# Nanobody mutations against a bacterial molybdopterin synthase sulfur carrier subunit

The target is the sulfur carrier subunit of bacterial molybdopterin synthase.

Target sequence: MTTHGGMLTVRLVLFAQYRELLGDRERSVEVSEGTTPRALLARLSAGNSRLEALQAVVRFLVNSEFVSGEEPLQEGDELAFVPPVAGG

Starting nanobody, numbered sequentially along the chain: QVQLVESGGGLVQAGDSLRLSCAASGRSLSNFLMGWFRQAPGKERERVASINWSRGRTDYADSVKGRFTISRDNAKRTLYLQMNTLKPEDTAVYYCAASSILYGSYWGQGTQVTVSS

The two are predicted to dock like this:
Amino acid sequence: MTTHGGMLTVRLVLFAQYRELLGDRERSVEVSEGTTPRALLARLSAGNSRLEALQAVVRFLVNSEFVSGEEPLQEGDELAFVPPVAGG
Amino acid sequence: QVQLVESGGGLVQAGDSLRLSCAASGRSLSNFLMGWFRQAPGKERERVASINWSRGRTDYADSVKGRFTISRDNAKRTLYLQMNTLKPEDTAVYYCAASSILYGSYWGQGTQVTVSS
Repeated sequence: MTTHGGMLTVRLVLFAQYRELLGDRERSVEVSEGTTPRALLARLSAGNSRLEALQAVVRFLVNSEFVSGEEPLQEGDELAFVPPVAGG
Repeated sequence: QVQLVESGGGLVQAGDSLRLSCAASGRSLSNFLMGWFRQAPGKERERVASINWSRGRTDYADSVKGRFTISRDNAKRTLYLQMNTLKPEDTAVYYCAASSILYGSYWGQGTQVTVSS
């Protein structure tokens, strides 16, 4: 099917500090074609200093595979932001 | 839920080939990372190979690179492991596994592969 002006739907799964700060355990997010996990996180973090601070240490899971966060998302991907374990 | 059933194990001679199959039933696999693991007696379970179901991207343990090939057939909902040039150290119970961020991990019952010298 033709996409709507290059928009994709991604399933975002939220753990730990991300679940606390963004709300739901999961949500569907529409992003433009070419959007990377890192770019999506940056958009979601804008205006929230705690989320912005986490960006430096985050890891990304796409479809249960750890990825760099620099490759474009695809239609239907499951994406999670994996924060560092709580400080010790 | 996802249910996984392995088949194709057996007793073979060193140098032989075997093909393992893993039939999956239940929910869609489109967001799953699928893989084969093995466990020899007295050893920890180790990852042998994995394949991202939707993208087809594969990864292999160093010990099997060049000898084993993971693949899948989407229409049959089946994961395969082609094992060539088998060695006695490949002797183990081989497990099929599936993982999704949202739904967790699922494991098959295992199939025995025994490679005699």

All structures and effects here are computed, not measured, and real binding may differ.

## Target D77 and the strands near V13

Round 1 takes the starting nanobody as its parent, the design to beat. Its R55, in CDR2, packs against Q74 and forms a salt bridge with D77, both in a target loop. What does R55→Q do?

Prediction: Binding is greatly reduced, and the variant cannot be placed reliably on the target. Glutamine can donate hydrogen bonds, but it is shorter than arginine and may fall short of target D77.

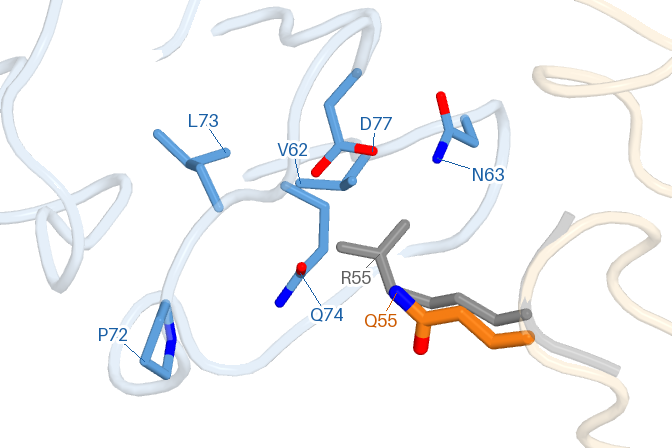
R55→Q beside target Q74 and D77, with the old side chain in gray, the new one in orange and target residues in blue. Here and below, any dashes link polar atoms that lie close in one sampled model; only those that persist from model to model count as bonds in the text.

Round 2 tries R55→M. Can a flexible, nonpolar chain replace arginine against target Q74 and D77?

Prediction: Again binding is greatly reduced, with no trustworthy pose. Methionine resembles the greasy stem of arginine, but probably leaves the carboxylate of target D77 without a partner.

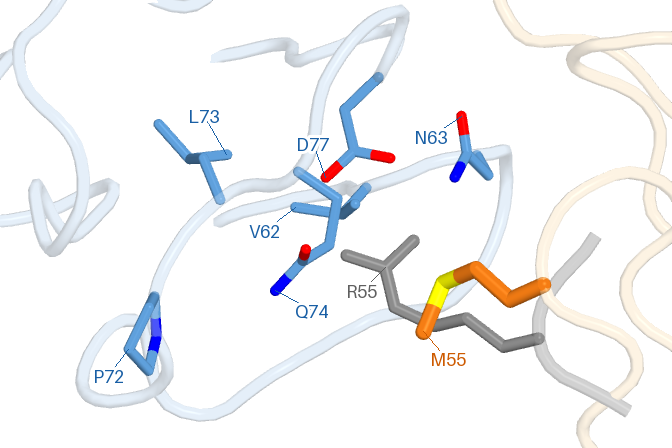
R55→M near target P72, Q74 and D77.

Round 3 moves to the nanobody's CDR3, where L102 only grazes target R11, V13, R25, E26 and E78. How does L102→P fare?

Prediction: Binding is sharply reduced, and the complex becomes uncertain. Proline restricts the backbone and has no amide hydrogen to donate, so it may distort CDR3 right beside the nanobody's closely packed I101.

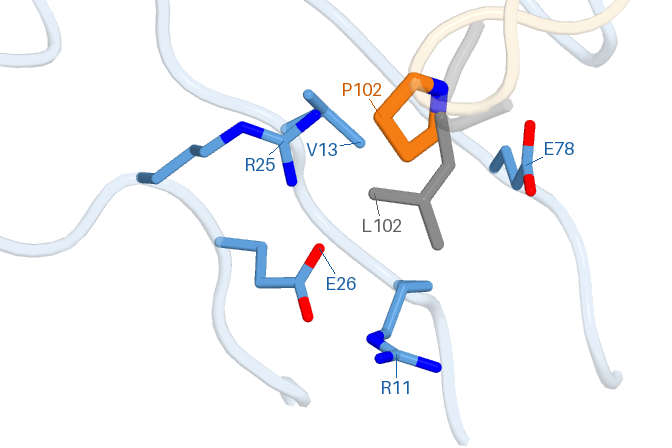
L102→P, overlaid on the parent's pose, with target R11, V13, E26 and E78.

Round 4 makes L102→G. What happens when the side chain brushing target R11 and V13 is removed altogether?

Prediction: Binding is reduced, though less than with proline, and no clear pose emerges. Leucine's light contacts hardly explain this. Glycine may loosen the loop, or leucine may contribute more than those contacts suggest.

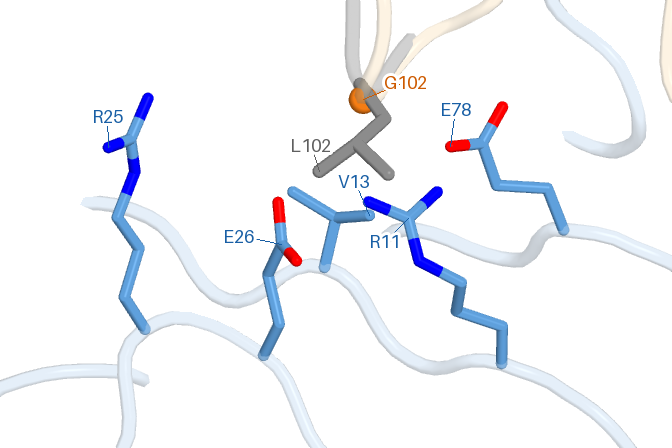
L102→G with target R11, V13, E26 and E78.

Round 5 returns to the arginine that lies on target Q74 and pairs with D77. What should we expect from an aromatic ring, R55→F?

Prediction: The result is reduced binding and an unsettled pose. The loss is milder than with glutamine or methionine, perhaps because a broad ring can cover some of the same surface. It still offers target D77 no hydrogen bond.

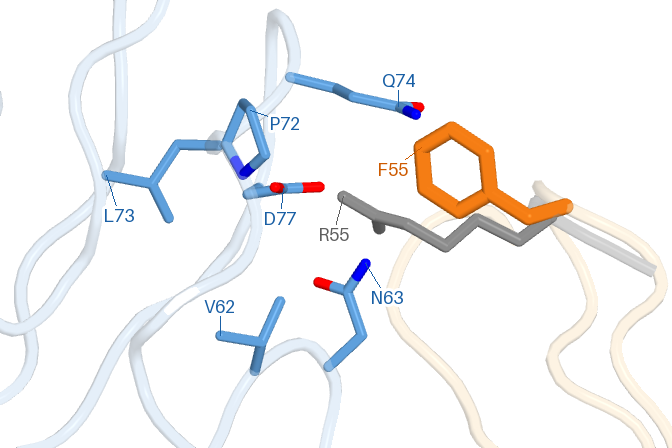
R55→F, overlaid on the parent's pose, near target V62, Q74 and D77.

## The target's N63–E65 loop and its surroundings

Round 6 concerns L33 in the nanobody's CDR1, which rests against target S64. How does L33→H work opposite this small polar residue?

Prediction: Binding is strongly reduced, leaving no dependable pose. A polar neighbour does not necessarily call for a polar side chain. Leucine probably supplies a snug nonpolar surface that a rigid, polar ring cannot reproduce.

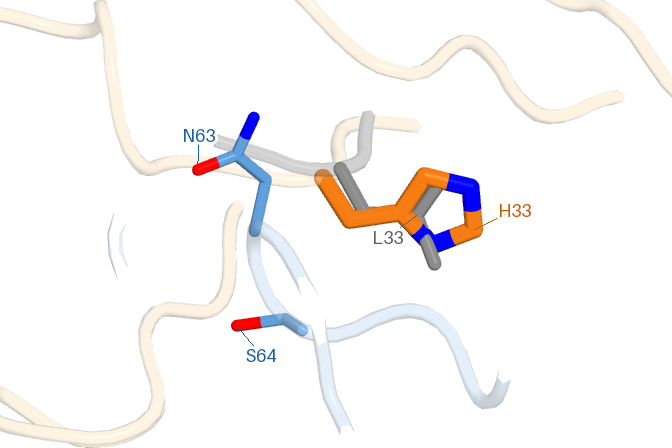
L33→H facing target N63 and S64.

Round 7 takes up S99 in CDR3, whose backbone hydrogen-bonds to target S64. What follows from the longer side chain of S99→M?

Prediction: Binding is essentially unchanged, so the parent stays. M99 keeps the backbone bond, which probably explains the tolerance, since that bond needs no serine hydroxyl. Elsewhere, the nanobody's L102 gains packing on target V13, while its N31 loses hydrogen bonds to target N63 and the backbone of G76.

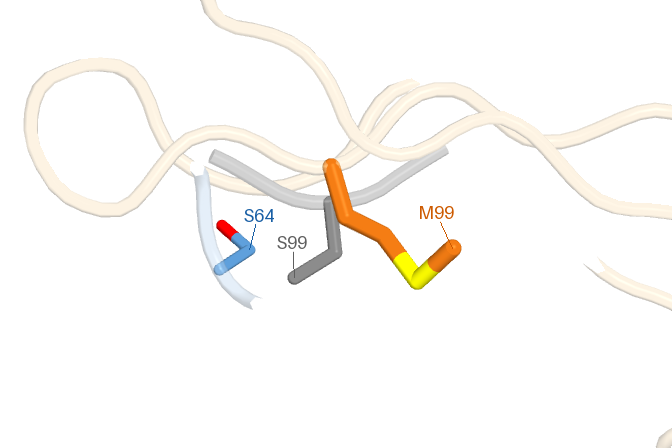
S99→M next to target S64.

Round 8 looks at N52 in CDR2, which hydrogen-bonds to target E65. Does it matter if N52→D keeps the shape and adds a charge?

Prediction: Binding is reduced, and the nanobody's placement is in doubt. Asparagine's amide can donate a hydrogen bond to glutamate. Aspartate normally cannot, and its negative charge likely repels target E65.

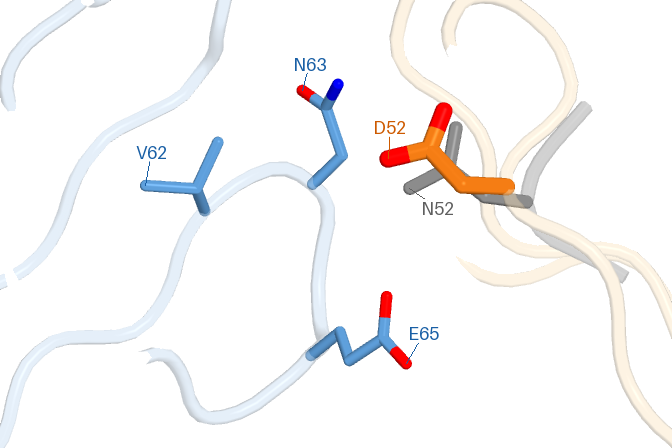
N52→D near target V62, N63 and E65.

Round 9 tests R55→T. Can a small hydroxyl-bearing residue take over arginine's contacts with target Q74 and D77?

Prediction: Binding is heavily reduced, with no convincing pose. Threonine is probably too short either to lie along target Q74 or to bring its hydroxyl to D77.

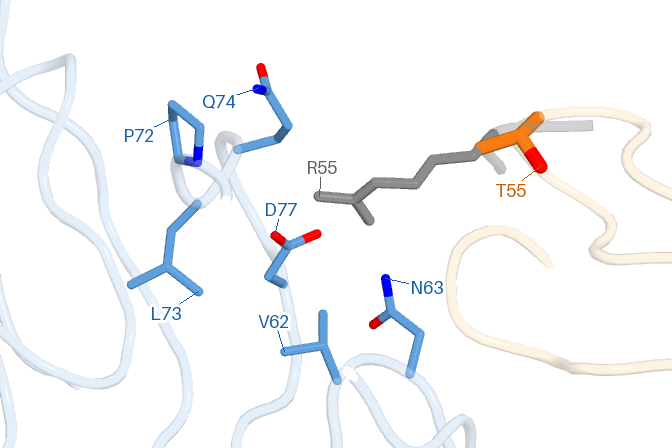
R55→T with target P72, Q74 and D77.

## Around target S64 and E78

Round 10 turns to S100 in CDR3, which hydrogen-bonds to target E78 and, through its backbone, to target S64. What comes of S100→N, a somewhat larger polar residue?

Prediction: Reduced binding follows, and the pose is unreliable. Asparagine can also donate a hydrogen bond, but its extra bulk and different geometry may not suit the space between these target residues.

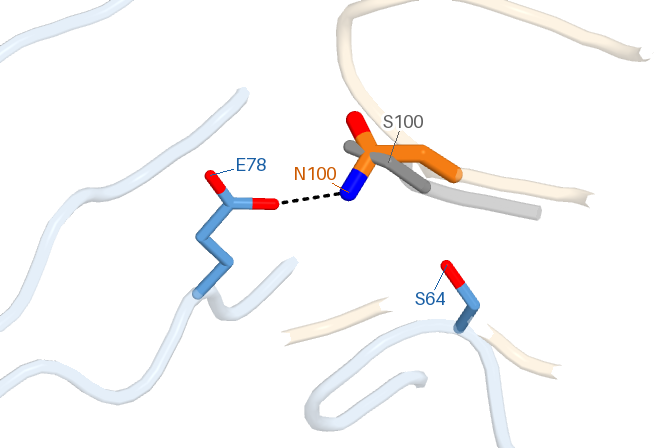
S100→N with target S64 and E78.

Round 11 puts a ring in place of that serine, still bonded to target S64 and E78 in the parent. Where does S100→F lead?

Prediction: Here binding is greatly reduced, again without a credible pose. Phenylalanine removes the hydroxyl and adds much more bulk. Taken with asparagine, this suggests a tight spot suited to a small hydrogen-bond donor.

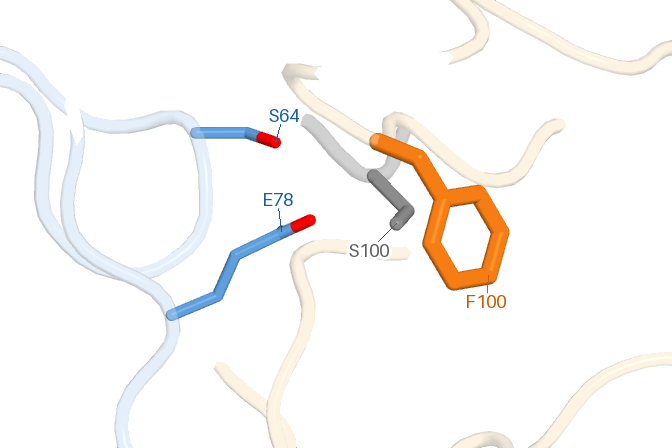
S100→F with target S64 and E78.

Round 12 reaches I101 in CDR3. It packs against target V13, F15, L61, S64, E78, L79 and A80, and its backbone hydrogen-bonds to S64 and E78. How does this largely hydrophobic patch receive I101→Y?

Prediction: Binding is severely reduced, and no pose can be trusted. Tyrosine is probably too large for the patch, and could push the neighbouring backbone bonds apart or bury its hydroxyl among nonpolar groups.

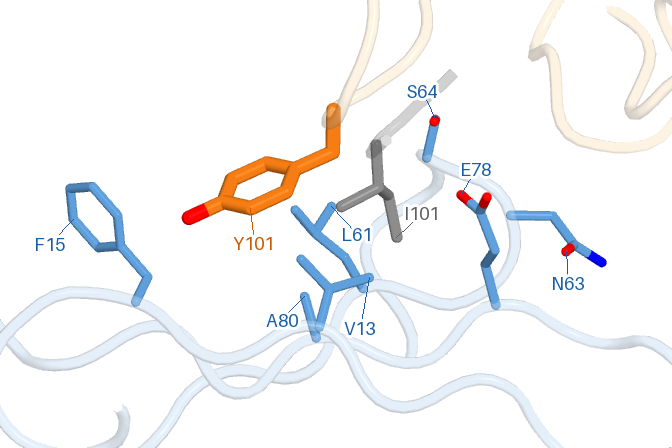
I101→Y among target V13, F15, L61, E78 and A80.

Round 13 revisits the CDR1 leucine resting on target S64. What about L33→Q, which is polar but flexible?

Prediction: Binding is reduced, less severely than with histidine, and the pose is again uncertain. Flexibility may ease the fit, but both results suggest that this position prefers a nonpolar side chain.

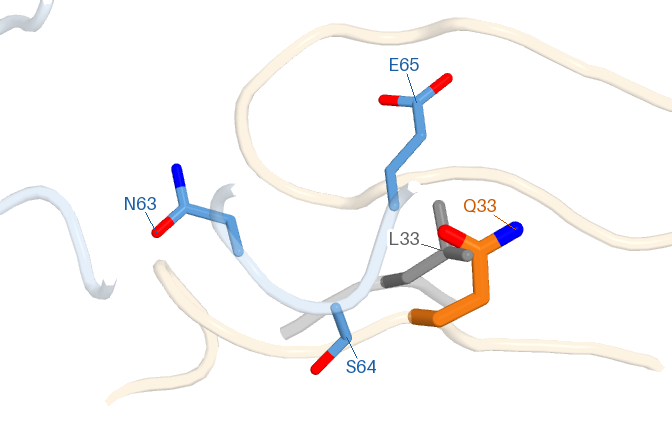
L33→Q near target N63, S64 and E65.

Round 14 makes I101→L, keeping the size but moving the branch point. How does that play out on the patch around target V13, L61 and L79, where isoleucine packs?

Prediction: Binding is improved, and this variant becomes the parent. L101 keeps the backbone bonds to target S64 and E78 and still packs on V13, L61, S64, E78 and L79, though no longer on F15 or A80. The nanobody's L102 now packs on target R11 and V13, and its L33 on target E65. Meanwhile, nanobody N31 loses its hydrogen bond to target N63, and nanobody S100 its backbone bond to target S64. Leucine's shape may let the whole loop settle more comfortably.

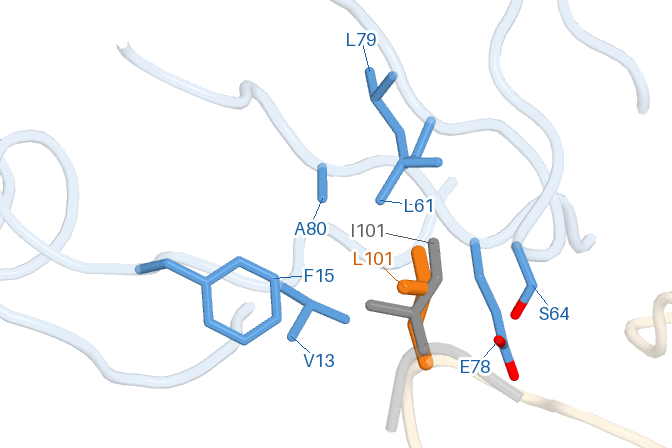
I101→L among target V13, F15, L61, L79 and A80.

Round 15 builds on the L101 parent, in which N31 of CDR1 simply packs against target E78. What is the effect of N31→V?

Prediction: Binding is improved, and V31 is carried forward. Valine packs on target N63 as well as E78. The asparagine was no longer hydrogen-bonding to the target, so a compact nonpolar group probably fills the space without the cost of burying an unpaired amide.

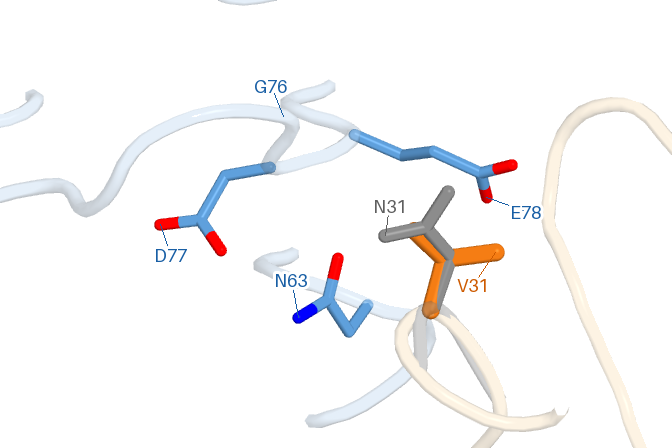
N31→V with target N63, G76, D77 and E78.

## Target R11 and D77

Round 16 starts from the parent carrying V31 and L101. Its Y103, in CDR3, hydrogen-bonds to R11 on a target strand. What does the smaller ring of Y103→H bring?

Prediction: The outcome is improved binding, and H103 joins the parent. Histidine gives up the bond to target R11 and only skims E78, while the nanobody's L33 loses its packing on target E65. These contacts do not explain the gain.

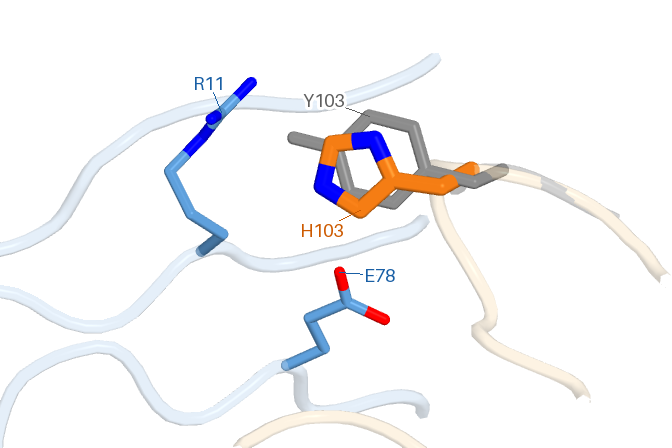
Y103→H near target R11 and E78.

Round 17 examines the nanobody's L102, which by now packs on target R11, V13, E26 and E78 and makes a backbone hydrogen bond to E78. How does L102→Y compare?

Prediction: Binding is reduced, so leucine stays. Tyrosine keeps the backbone bond and the packing on target R11, V13 and E26, but no longer packs on E78. The nanobody's V31 also loses contact with target N63. Together with glycine and proline, this suggests that a medium-sized aliphatic side chain fits best.

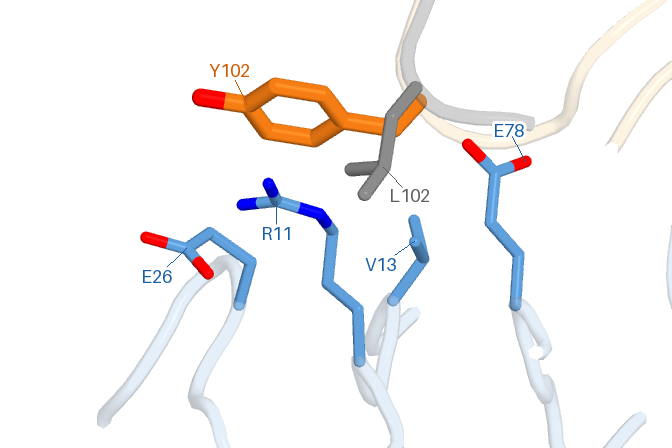
L102→Y against target R11, V13, E26 and E78.

Round 18 tries R55→Y. In the current parent, arginine packs on target Q74, forms a salt bridge with D77 and hydrogen-bonds to the backbone of P72. What happens with a ring that carries a hydroxyl?

Prediction: Binding is about unchanged, and the parent keeps R55. Tyrosine packs on target V62, Q74 and D77, and hydrogen-bonds to D77 and the backbone of Q74. The nanobody's L33 regains its contact with target E65. Positive charge thus seems dispensable if a side chain offers both reach and a hydrogen-bond donor, although the other substitutions here were tested in a different parent.

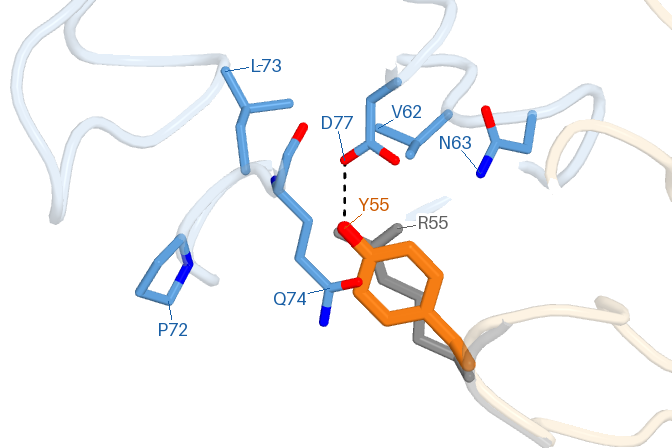
R55→Y near target V62, P72, Q74 and D77.

## What this target wants

The best design carries N31→V + I101→L + Y103→H. Its predicted binding is greatly improved over the start, and its modelled interface is moderately confident.

Final sequence: QVQLVESGGGLVQAGDSLRLSCAASGRSLSVFLMGWFRQAPGKERERVASINWSRGRTDYADSVKGRFTISRDNAKRTLYLQMNTLKPEDTAVYYCAASSLLHGSYWGQGTQVTVSS

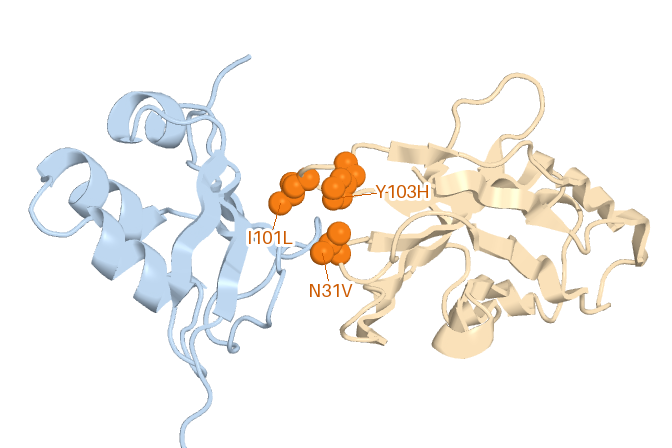
The final complex, with the target in pale blue, the nanobody in pale orange and the side chains that differ from the start as orange spheres.

The predictions favor a CDR3 held by backbone hydrogen bonds to target S64 and E78. Leucine at nanobody position 101 covers target V13, L61 and L79, and leucine at 102 lies across target R11, V13 and E26. Nanobody position 100 suits a small donor, serine, facing target E78. Position 99 accepts serine or methionine, and histidine is preferred to tyrosine at 103 for unclear reasons.

In CDR1, they favor aliphatic side chains: valine at 31 against target N63 and E78, and leucine at 33 against target S64. In CDR2, they favor donors facing the target's acidic residues. Nanobody N52 bonds to target E65, and nanobody R57, never varied, forms salt bridges with target E65 and E71. Position 55 calls for a long donor that reaches target D77, either arginine or tyrosine.

On the nanobody, the predictions argue against the large aromatic rings tried at 100 to 102, asparagine at 100, proline or glycine at 102, polar residues at 33, a negative charge at 52, and side chains at 55 that are too short or cannot donate a hydrogen bond.